A nanobody against ureidoglycolate lyase

The surface this nanobody covers on ureidoglycolate lyase from Hyphomicrobiales consists mostly of loops, with a little strand and a helical stretch near the C-terminus. All structures and effects described here come from computation, and none has been measured.

Target sequence: MSEITVSKLTRQAFADFGDVIETDGAENFEINNGSTVRYHDLAKVETLGENASTLINIFRGDQKVFPLEIDMMERHPFGSQAFIPLQGRPFLVVVSKDVDGVPGKPQAFLAAGNQGVNYSANTWHHPLLALEPDSDFVVVDRGGDGDNLEEYFFDKAFIIKSSFVNE

Starting binder sequence: QLQLVETGGGLVKPGGSLRLSCVVSGFIVYFSAMAWVRQAPGKELEWVSDIFPFFEEIYYADSVKGRFTISTDNAKNTLYLQMSSLKPEDTAVYYCARINMNLGYSFDYWGQGTQVTVSS

Structure prediction before any mutation:
Amino acid sequence: MSEITVSKLTRQAFADFGDVIETDGAENFEINNGSTVRYHDLAKVETLGENASTLINIFRGDQKVFPLEIDMMERHPFGSQAFIPLQGRPFLVVVSKDVDGVPGKPQAFLAAGNQGVNYSANTWHHPLLALEPDSDFVVVDRGGDGDNLEEYFFDKAFIIKSSFVNE
Amino acid sequence: QLQLVETGGGLVKPGGSLRLSCVVSGFIVYFSAMAWVRQAPGKELEWVSDIFPFFEEIYYADSVKGRFTISTDNAKNTLYLQMSSLKPEDTAVYYCARINMNLGYSFDYWGQGTQVTVSS
């Protein structure tokens, strides 16, 4: 049973998968005569295919039970999908690189409660992994024609544990 | 159903030691930022220490550095405060709390507190 180590979520570490939505390190400038700071260009929203539109949704995730089994990945060929936490709670982000049309070994990140993510279109990711009950997210994704869901189920699940002890 | 329960308070003589415990349910301490905060009689809340176990970050108020040690047992989902060289001015109700990292530093969940009294 393969164990996945959880890493810190950074723009650099996440670059192959999409965007990290956070104010730290973001280009920013004042607007509205100095009364507002704009944190600029945090994510690239992709909306592809016929009759497509960008949607804003709320997802309410249930708390996941540990040890967490990662037995599948999914991707959305026709759109990006952003998750922005509303309650300042951490959550897990699990992604993998594409290896000839199937997901490779998953990589896991801890998103701090002041970080969101945006999966680029067609990026292998695990469905929402909330760490607390009734965790709410703004989700920006695609509606439209075409098959926008691809799933892959691993022969053996990967495991994430909740008690990581540093040596 | 988030719950933080402090135990380990009591009466202790100056120079003594106590260990406070905070048992957490409903969220994972290892992935969270946690704090100890105290309130002396008639005083405002005073931050004592915080810990973010995943990032290996620990901070202390100047008033307790060298005397208090914050720690966690991540397998038991429990936060501790080891207090030594206790002084009468350490007399307070001690709370464990979770730090919410959204747009700054705030405490969104609190325990009910445990009384520490330091007197001869």
């Amino acid at each position: 049973m393969s164990e996945i180590t959880v890493s810190k979520l950074t723009r650099q570490a996440f670059a192959d998968f999409g965007d990290v939505i956070e104010t730290d390190g973001a280009e920013n400038f004042e607007i509205n005569n100095g009364s507002t700071v704009r944190y600029h260009d945090l994510a690239k929203v992709e909306t592809l295919g016929e009759n497509a539109s960008t949607l804003i949704n709320i997802f309410r995730g249930d708390q996941k039970v540990f040890p967490l089994e990662i037995d599948m990945m999914e991707r959305h060929p026709f759109g990006s999908q952003a998750f922005i936490p509303l309650q300042g709670r951490p959550f897990l982000v699990v992604v993998s690189k594409d290896v000839d049309g199937v997901p490779g070994k998953p990589q896991a990140f801890l998103a701090a409660g002041n970080q969101g993510v945006n999966y680029s279109a067609n990026t292998w990711h695990h469905p929402l992994l909330a760490l607390e009950p009734d965790s709410d997210f703004v989700v920006v994704d695609r509606g439209g024609d075409g098959d926008n869901l691809e799933e892959y189920f691993f022969d053996k699940a990967f495991i994430i544990k909740s008690s990581f002890v540093n040596e | 159903q988030l719950q933080l329960v402090e135990t380990g308070g009591g009466l202790v003589k100056p120079g003594g030691s106590l260990r406070l415990s905070c048992v957490v349910s409903g969220f994972i301490v290892y992935f969270s930022a946690m704090a100890w905060v105290r309130q002396a009689p008639g005083k405002e809340l005073e931050w004592v220490s915080d810990i973010f176990p995943f990032f290996e970050e620990i901070y202390y108020a100047d008033s307790v550095k060298g005397r208090f040690t914050i720690s966690t047992d991540n397998a038991k989902n429990t936060l501790y405060l080891q207090m030594s060289s206790l002084k009468p001015e350490d007399t307070a109700v001690y709370y464990c709390a979770r730090i919410n990292m959204n747009l700054g530093y705030s405490f969104d969940y609190w325990g009910q507190g445990t009384q520490v009294t330091v007197s001869s």

Residues are numbered sequentially along each chain, not by an antibody scheme. Each variant is made from, and compared with, the working design, meaning the best one so far.

What does Phe31→Gln in CDR1 do? The variant is predicted to bind far more weakly. Phe31 rests against the target's Phe66, Leu110 and Leu131, a hydrophobic patch that probably suits a polar amide poorly. The variant cannot be placed reliably on the target, so the glutamine's contacts are unknown.

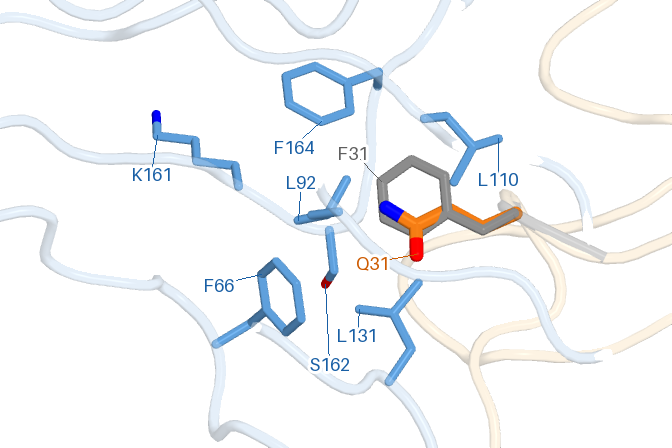
Phe31→Gln laid onto the earlier pose, with the old side chain gray, the new one orange and target residues, including Phe66, Leu110 and Leu131, blue. These views use one predicted model apiece and draw its polar contacts as dashes; the text counts only contacts that most of the models share.

How does Asn102→Leu in CDR3 fare? Predicted binding is tighter, and this becomes the working design. The asparagine only grazes target Gly88, Gly113 and Asn114, whereas leucine settles against Gln87 and Gly88. Glycine leaves the backbone accessible, which may give a nonpolar side chain a surface to lie on.

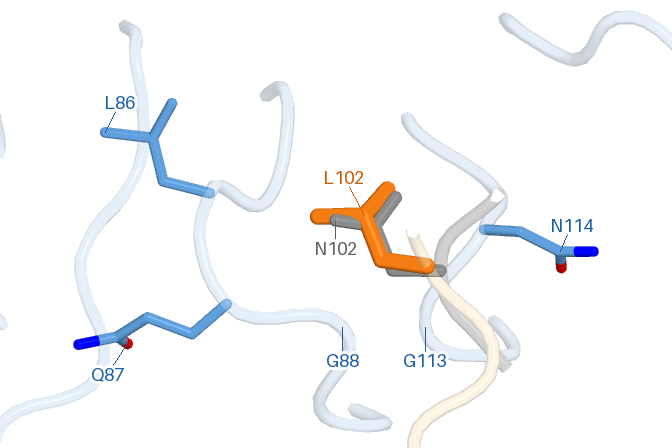
Asn102→Leu with target Leu86, Gln87, Gly88, Gly113 and Asn114.

What follows from Arg98→Ser in CDR3? This variant is expected to bind more weakly. Arginine forms a salt bridge with target Glu132, despite lying near the positive Arg89, while serine holds no lasting contact. Binder Tyr109 gains a hydrogen bond to Glu132, but that apparently cannot replace both the bridge and binder Phe27's lost contact with the same glutamate.

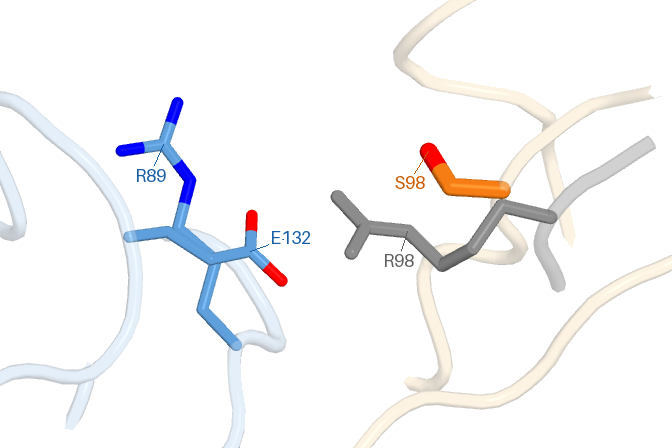
Arg98→Ser with target Arg89 and Glu132.

What is the effect of Tyr30→Phe in CDR1? Predicted binding is about the same, so tyrosine stays. Either ring lies against target Phe164, suggesting that the hydroxyl adds little. A new contact between binder Leu102 and target Leu86 brings no clear gain.

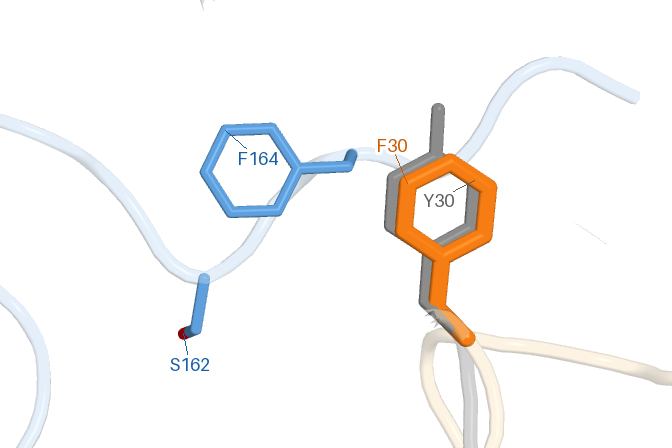
Tyr30→Phe with target Ser162 and Phe164.

What happens when Phe54→Ser in CDR2 joins Asn100→Tyr and Met101→Val in CDR3? The combination is predicted to bind more weakly. Serine gives up most of the ring's contact with target Val6, Ser7, Lys8 and Leu110. Tyrosine lies against target Gln87 and Gly88 but lacks asparagine's hydrogen bond to the Gln87 backbone. Valine meets target Gly113 and Asn114, where methionine meets Ala112 and Asn114. The pose also shifts, and no single mutation can be blamed.

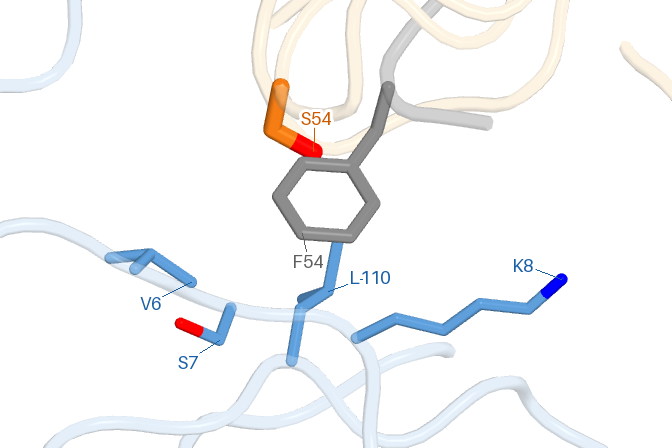
Phe54→Ser with target Val6, Ser7, Lys8 and Leu110.

And Met101→Thr on its own? Modelled binding is weaker. Methionine reaches target Ala112 and Asn114, while threonine merely brushes Asn114. The short, branched, polar side chain probably covers this loop less well.

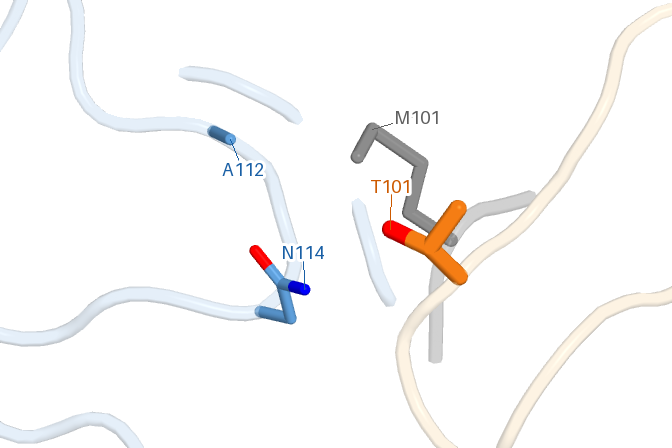
Met101→Thr with target Ala112 and Asn114.

How do Phe54→Arg and Phe55→Trp in CDR2 fare with Leu102→Phe? Together they are predicted to weaken binding. Arginine trades broad packing for a hydrogen bond to the backbone of target Val6, and tryptophan spreads from target Lys8 onto Ser7 and Leu110. Phe102 keeps target Gly88 but loses Gln87. Elsewhere, binder Glu57 gains a salt bridge with Lys8, and binder Met101 leaves target Asn114. The losses seem to outweigh the gains, though the mutations cannot be judged separately.

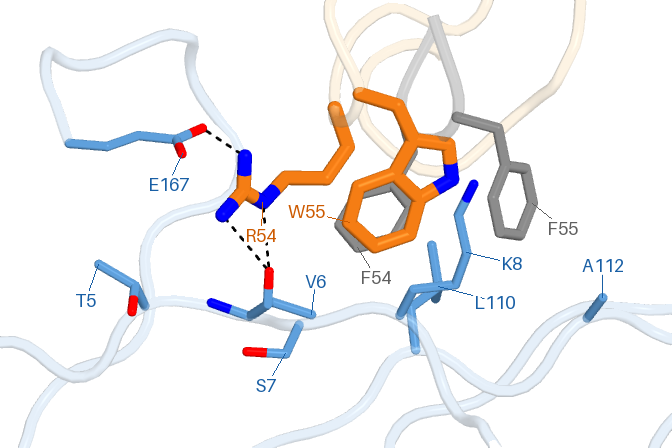
Phe54→Arg and Phe55→Trp with target Val6, Ser7, Lys8 and Leu110.

What about Phe31→Leu, Phe55→Val and Met101→Leu together? The variant is expected to bind more weakly. Leu31 keeps target Phe66 and Leu110 and adds Phe164, but loses Val6 and Leu131, which the ring touches in the working design. Val55 still meets target Lys8, and Leu101 holds target Asn114 without Ala112. Every replacement is hydrophobic, so shape or reach is the likelier cause.

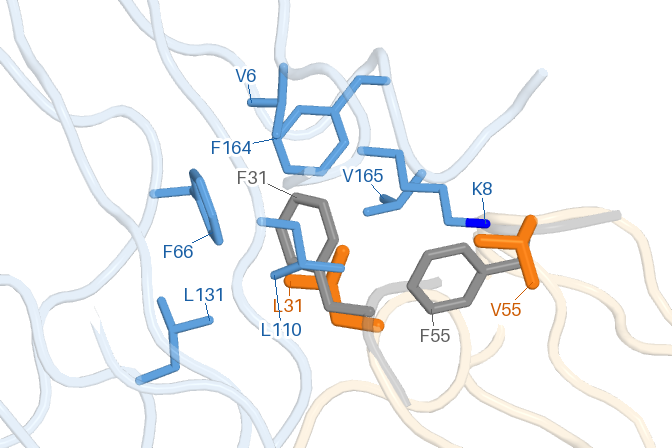
Phe31→Leu and Phe55→Val with target Lys8, Phe66, Leu110, Leu131 and Phe164.

What comes of Arg98→Gln, Asn100→Tyr and Tyr109→Phe, all in CDR3? Computed binding is essentially unchanged, and the mutations are not kept. The salt bridge to target Glu132 and the hydrogen bond to Gln87 disappear, Tyr100 lies against target Gly113 and Asn114, and position 109 loses its faint contacts. In a shifted pose, binder Ile28 leaves target Phe66 for Phe164 and Glu132, hydrogen bonding to the latter through its own backbone, which may compensate.

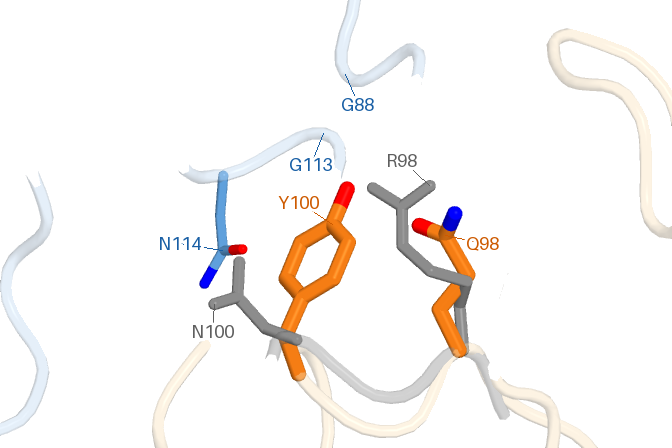
Asn100→Tyr and Arg98→Gln with target Gly88, Gly113 and Asn114, the old binder laid onto the new pose.

What does Phe54→Ser do alone? Predicted binding stays about level, and phenylalanine is retained. Of the ring's partners, serine only skims target Leu110. However, binder Phe55 now covers Leu110 and binder Glu57 pairs with target Lys8, so neighbours appear able to fill in. This mutation alone therefore does not explain the earlier combination containing it.

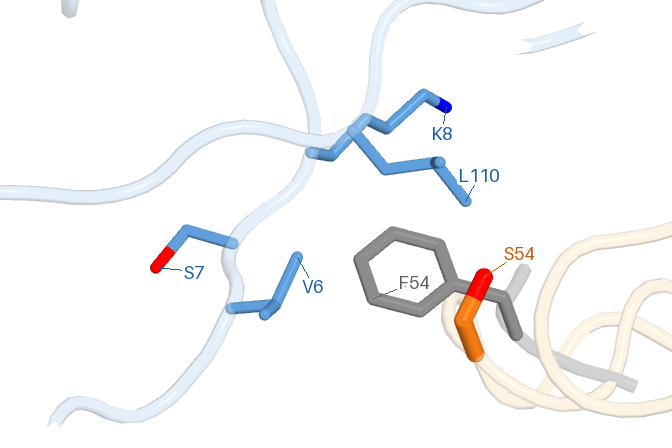
Phe54→Ser beside target Val6, Ser7, Lys8 and Leu110.

How does the set Phe31→Ile, Phe54→Ile and Met101→Leu compare? It is predicted to bind more weakly. Both isoleucines touch target Leu110 and Phe164, but Ile31 loses target Val6 and Phe66, and Ile54 loses Ser7 and Lys8. Leu101 again misses target Ala112. Replacing methionine is a recurring suspect, although this variant does not isolate it.

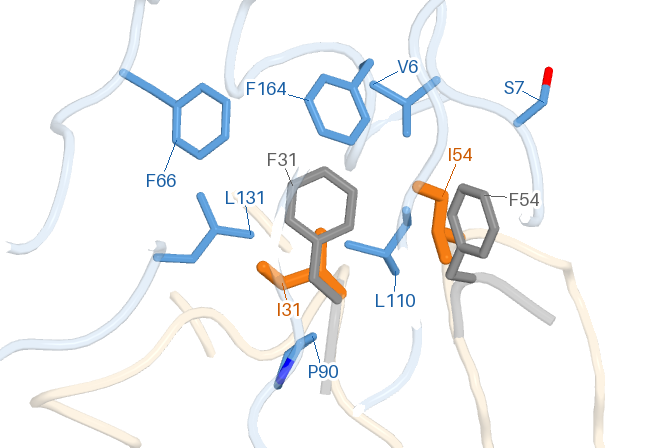
Phe31→Ile and Phe54→Ile with target Val6, Phe66, Leu110, Leu131 and Phe164.

What happens with Tyr105→Gly in CDR3? The variant is predicted to bind far more tightly and becomes the working design. Neither residue has a lasting target contact, so the effect seems indirect. Binder Phe52 now reaches target Leu110, and binder Met101 and Leu102 both reach target Gly113. Removing the ring, or freeing the backbone, may let the loop settle closer.

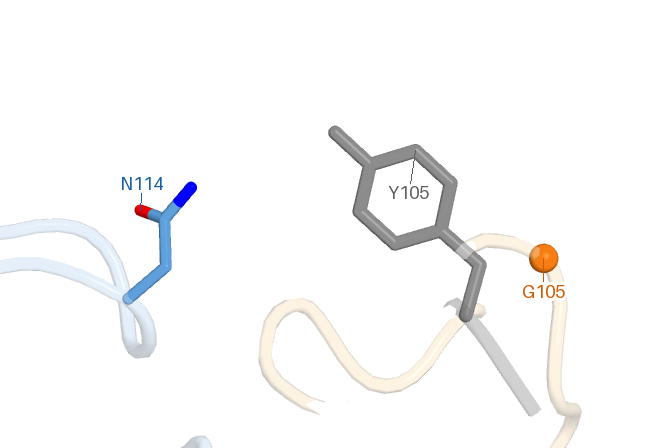
Tyr105→Gly with target Asn114.

What results from Phe31→Ile and Phe55→Leu with Gly104→Pro in CDR3? Modelled binding is tighter, and all three are carried forward. Ile31 keeps target Leu110 while exchanging Phe66 and Leu131 for Pro90 and Phe164, and Leu55 stays against target Lys8. Proline, like the glycine, makes no persistent contact but may stiffen the loop. Binder Ile28, Phe52 and Phe54 gain target Val165, Ala112 and Phe164 respectively, although binder Asn100 loses its hydrogen bond. Better coverage of the helix may help, but the credit belongs to the set.

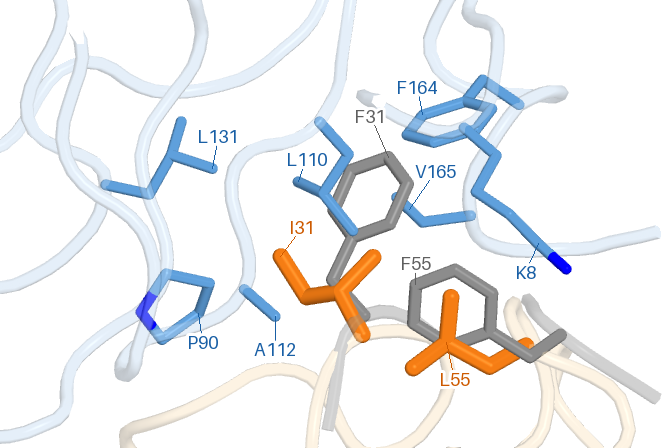
Phe31→Ile and Phe55→Leu with target Lys8, Pro90, Leu110 and Phe164.

How does Ile31→Leu compare? It is expected to bind about equally well, so isoleucine remains. Leucine keeps target Leu110 and Phe164 and touches Val165 in place of Pro90. The patch seems to accept either branching pattern at this size.

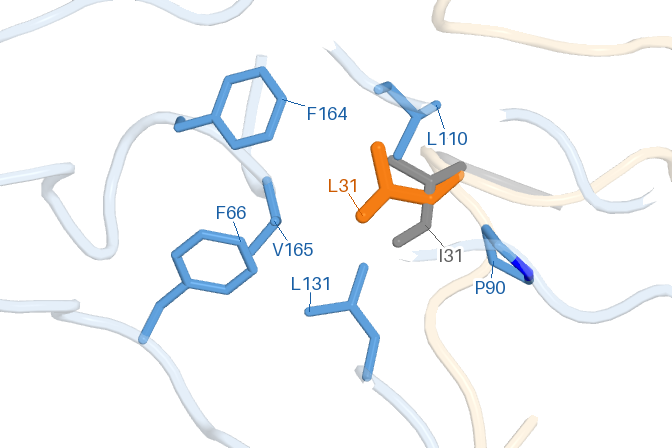
Ile31→Leu with target Pro90, Leu110, Phe164 and Val165.

What does Tyr30→Asn change? Predicted binding is weaker. Tyrosine spans target Phe164 and Val165, while asparagine keeps only Val165, and binder Ala75 parts from target Asn166. Given the earlier tolerance of phenylalanine, the ring against Phe164 is probably what matters.

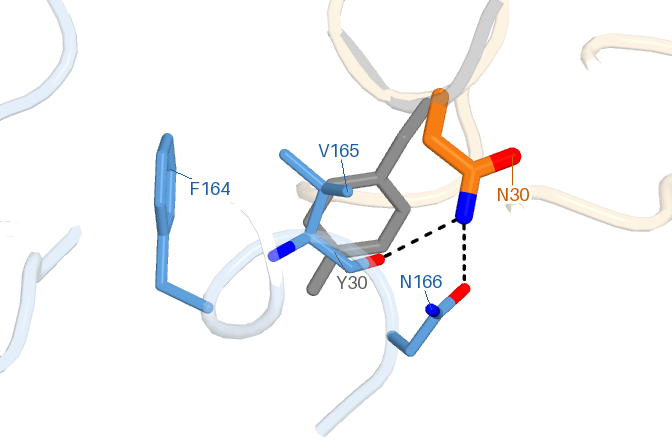
Tyr30→Asn with target Phe164, Val165 and Asn166.

What is the outcome of Met101→Asn? The variant is predicted to bind much more weakly. Methionine now lies along target Gly113 and Asn114, whereas asparagine retains only Gly113, and binder Ala75 again loses target Asn166. As with threonine, a shorter polar side chain seems a poor substitute, though these contacts hardly explain so large a drop.

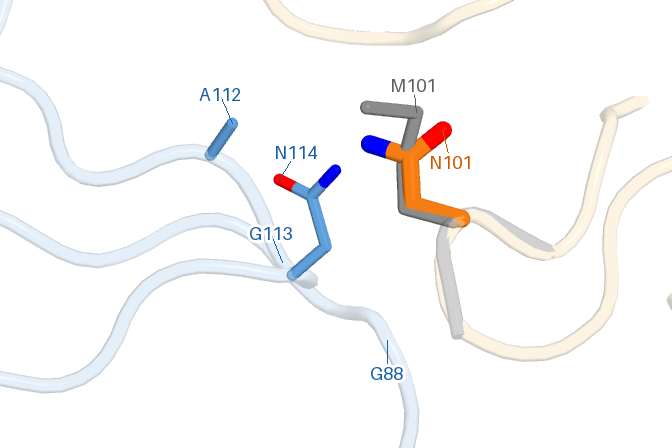
Met101→Asn with target Gly88, Ala112, Gly113 and Asn114.

How does Ile31→Trp fare? It is modelled as binding more weakly. Tryptophan reaches target Val6, Phe66, Leu92, Leu110 and Leu131 but gives up Pro90 and Phe164. Binder Ile28 and Tyr30 also lose target Val165, and binder Phe54 loses Phe164. The bulky ring may gain its own contacts at the expense of its neighbours' hold on the helix.

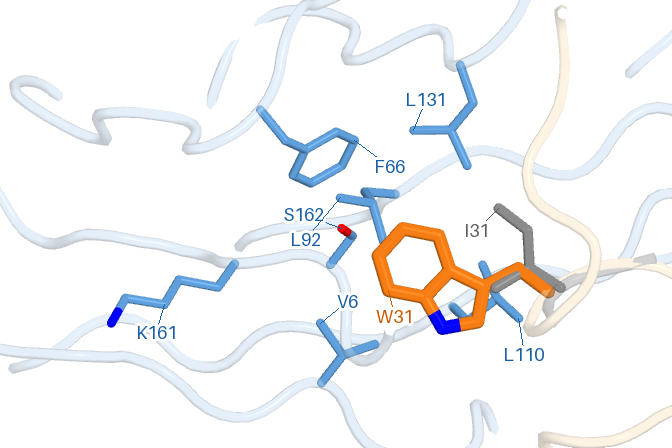
Ile31→Trp with target Val6, Phe66, Leu92, Leu110 and Leu131.

The best design overall carries Phe31→Ile, Phe55→Leu, Asn102→Leu, Gly104→Pro and Tyr105→Gly. Its interface is modelled with confidence, and it is predicted to bind far more tightly than the start.

Final binder sequence: QLQLVETGGGLVKPGGSLRLSCVVSGFIVYISAMAWVRQAPGKELEWVSDIFPFLEEIYYADSVKGRFTISTDNAKNTLYLQMSSLKPEDTAVYYCARINMLLPGSFDYWGQGTQVTVSS

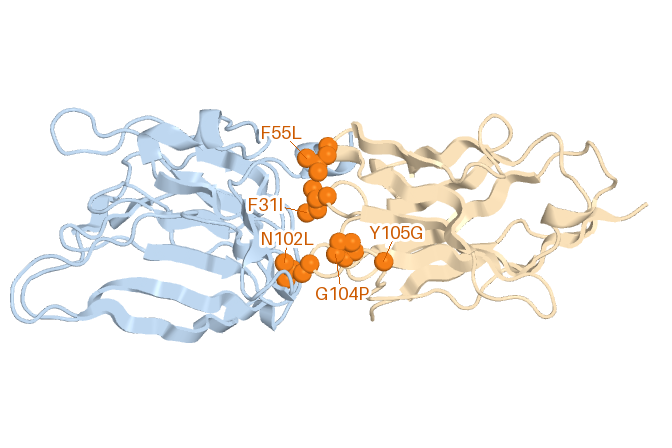
The whole final complex, with the target pale blue, the binder pale orange and side chains that differ from the start as orange spheres.

Against this target, the predictions favor mainly nonpolar packing. In CDR1, they favor an aromatic ring at binder position 30 against target Phe164, and a medium-sized hydrophobic residue, isoleucine or leucine, at 31 against Leu110 and Phe164. In CDR3, they favor methionine at 101 along the target loop around Asn114, leucine at 102 against target Gln87 and Gly88, and glycine at 105. Proline at 104 and leucine at 55 are supported only as part of a set.

Binder Arg98, paired with target Glu132, is preferred to serine, although a rearranged interface manages without that bridge, and binder Phe54 is more replaceable than its broad contacts suggest. The predictions argue against polar amides at 30 and 31, tryptophan at 31, short polar side chains at 101 and tyrosine at 105.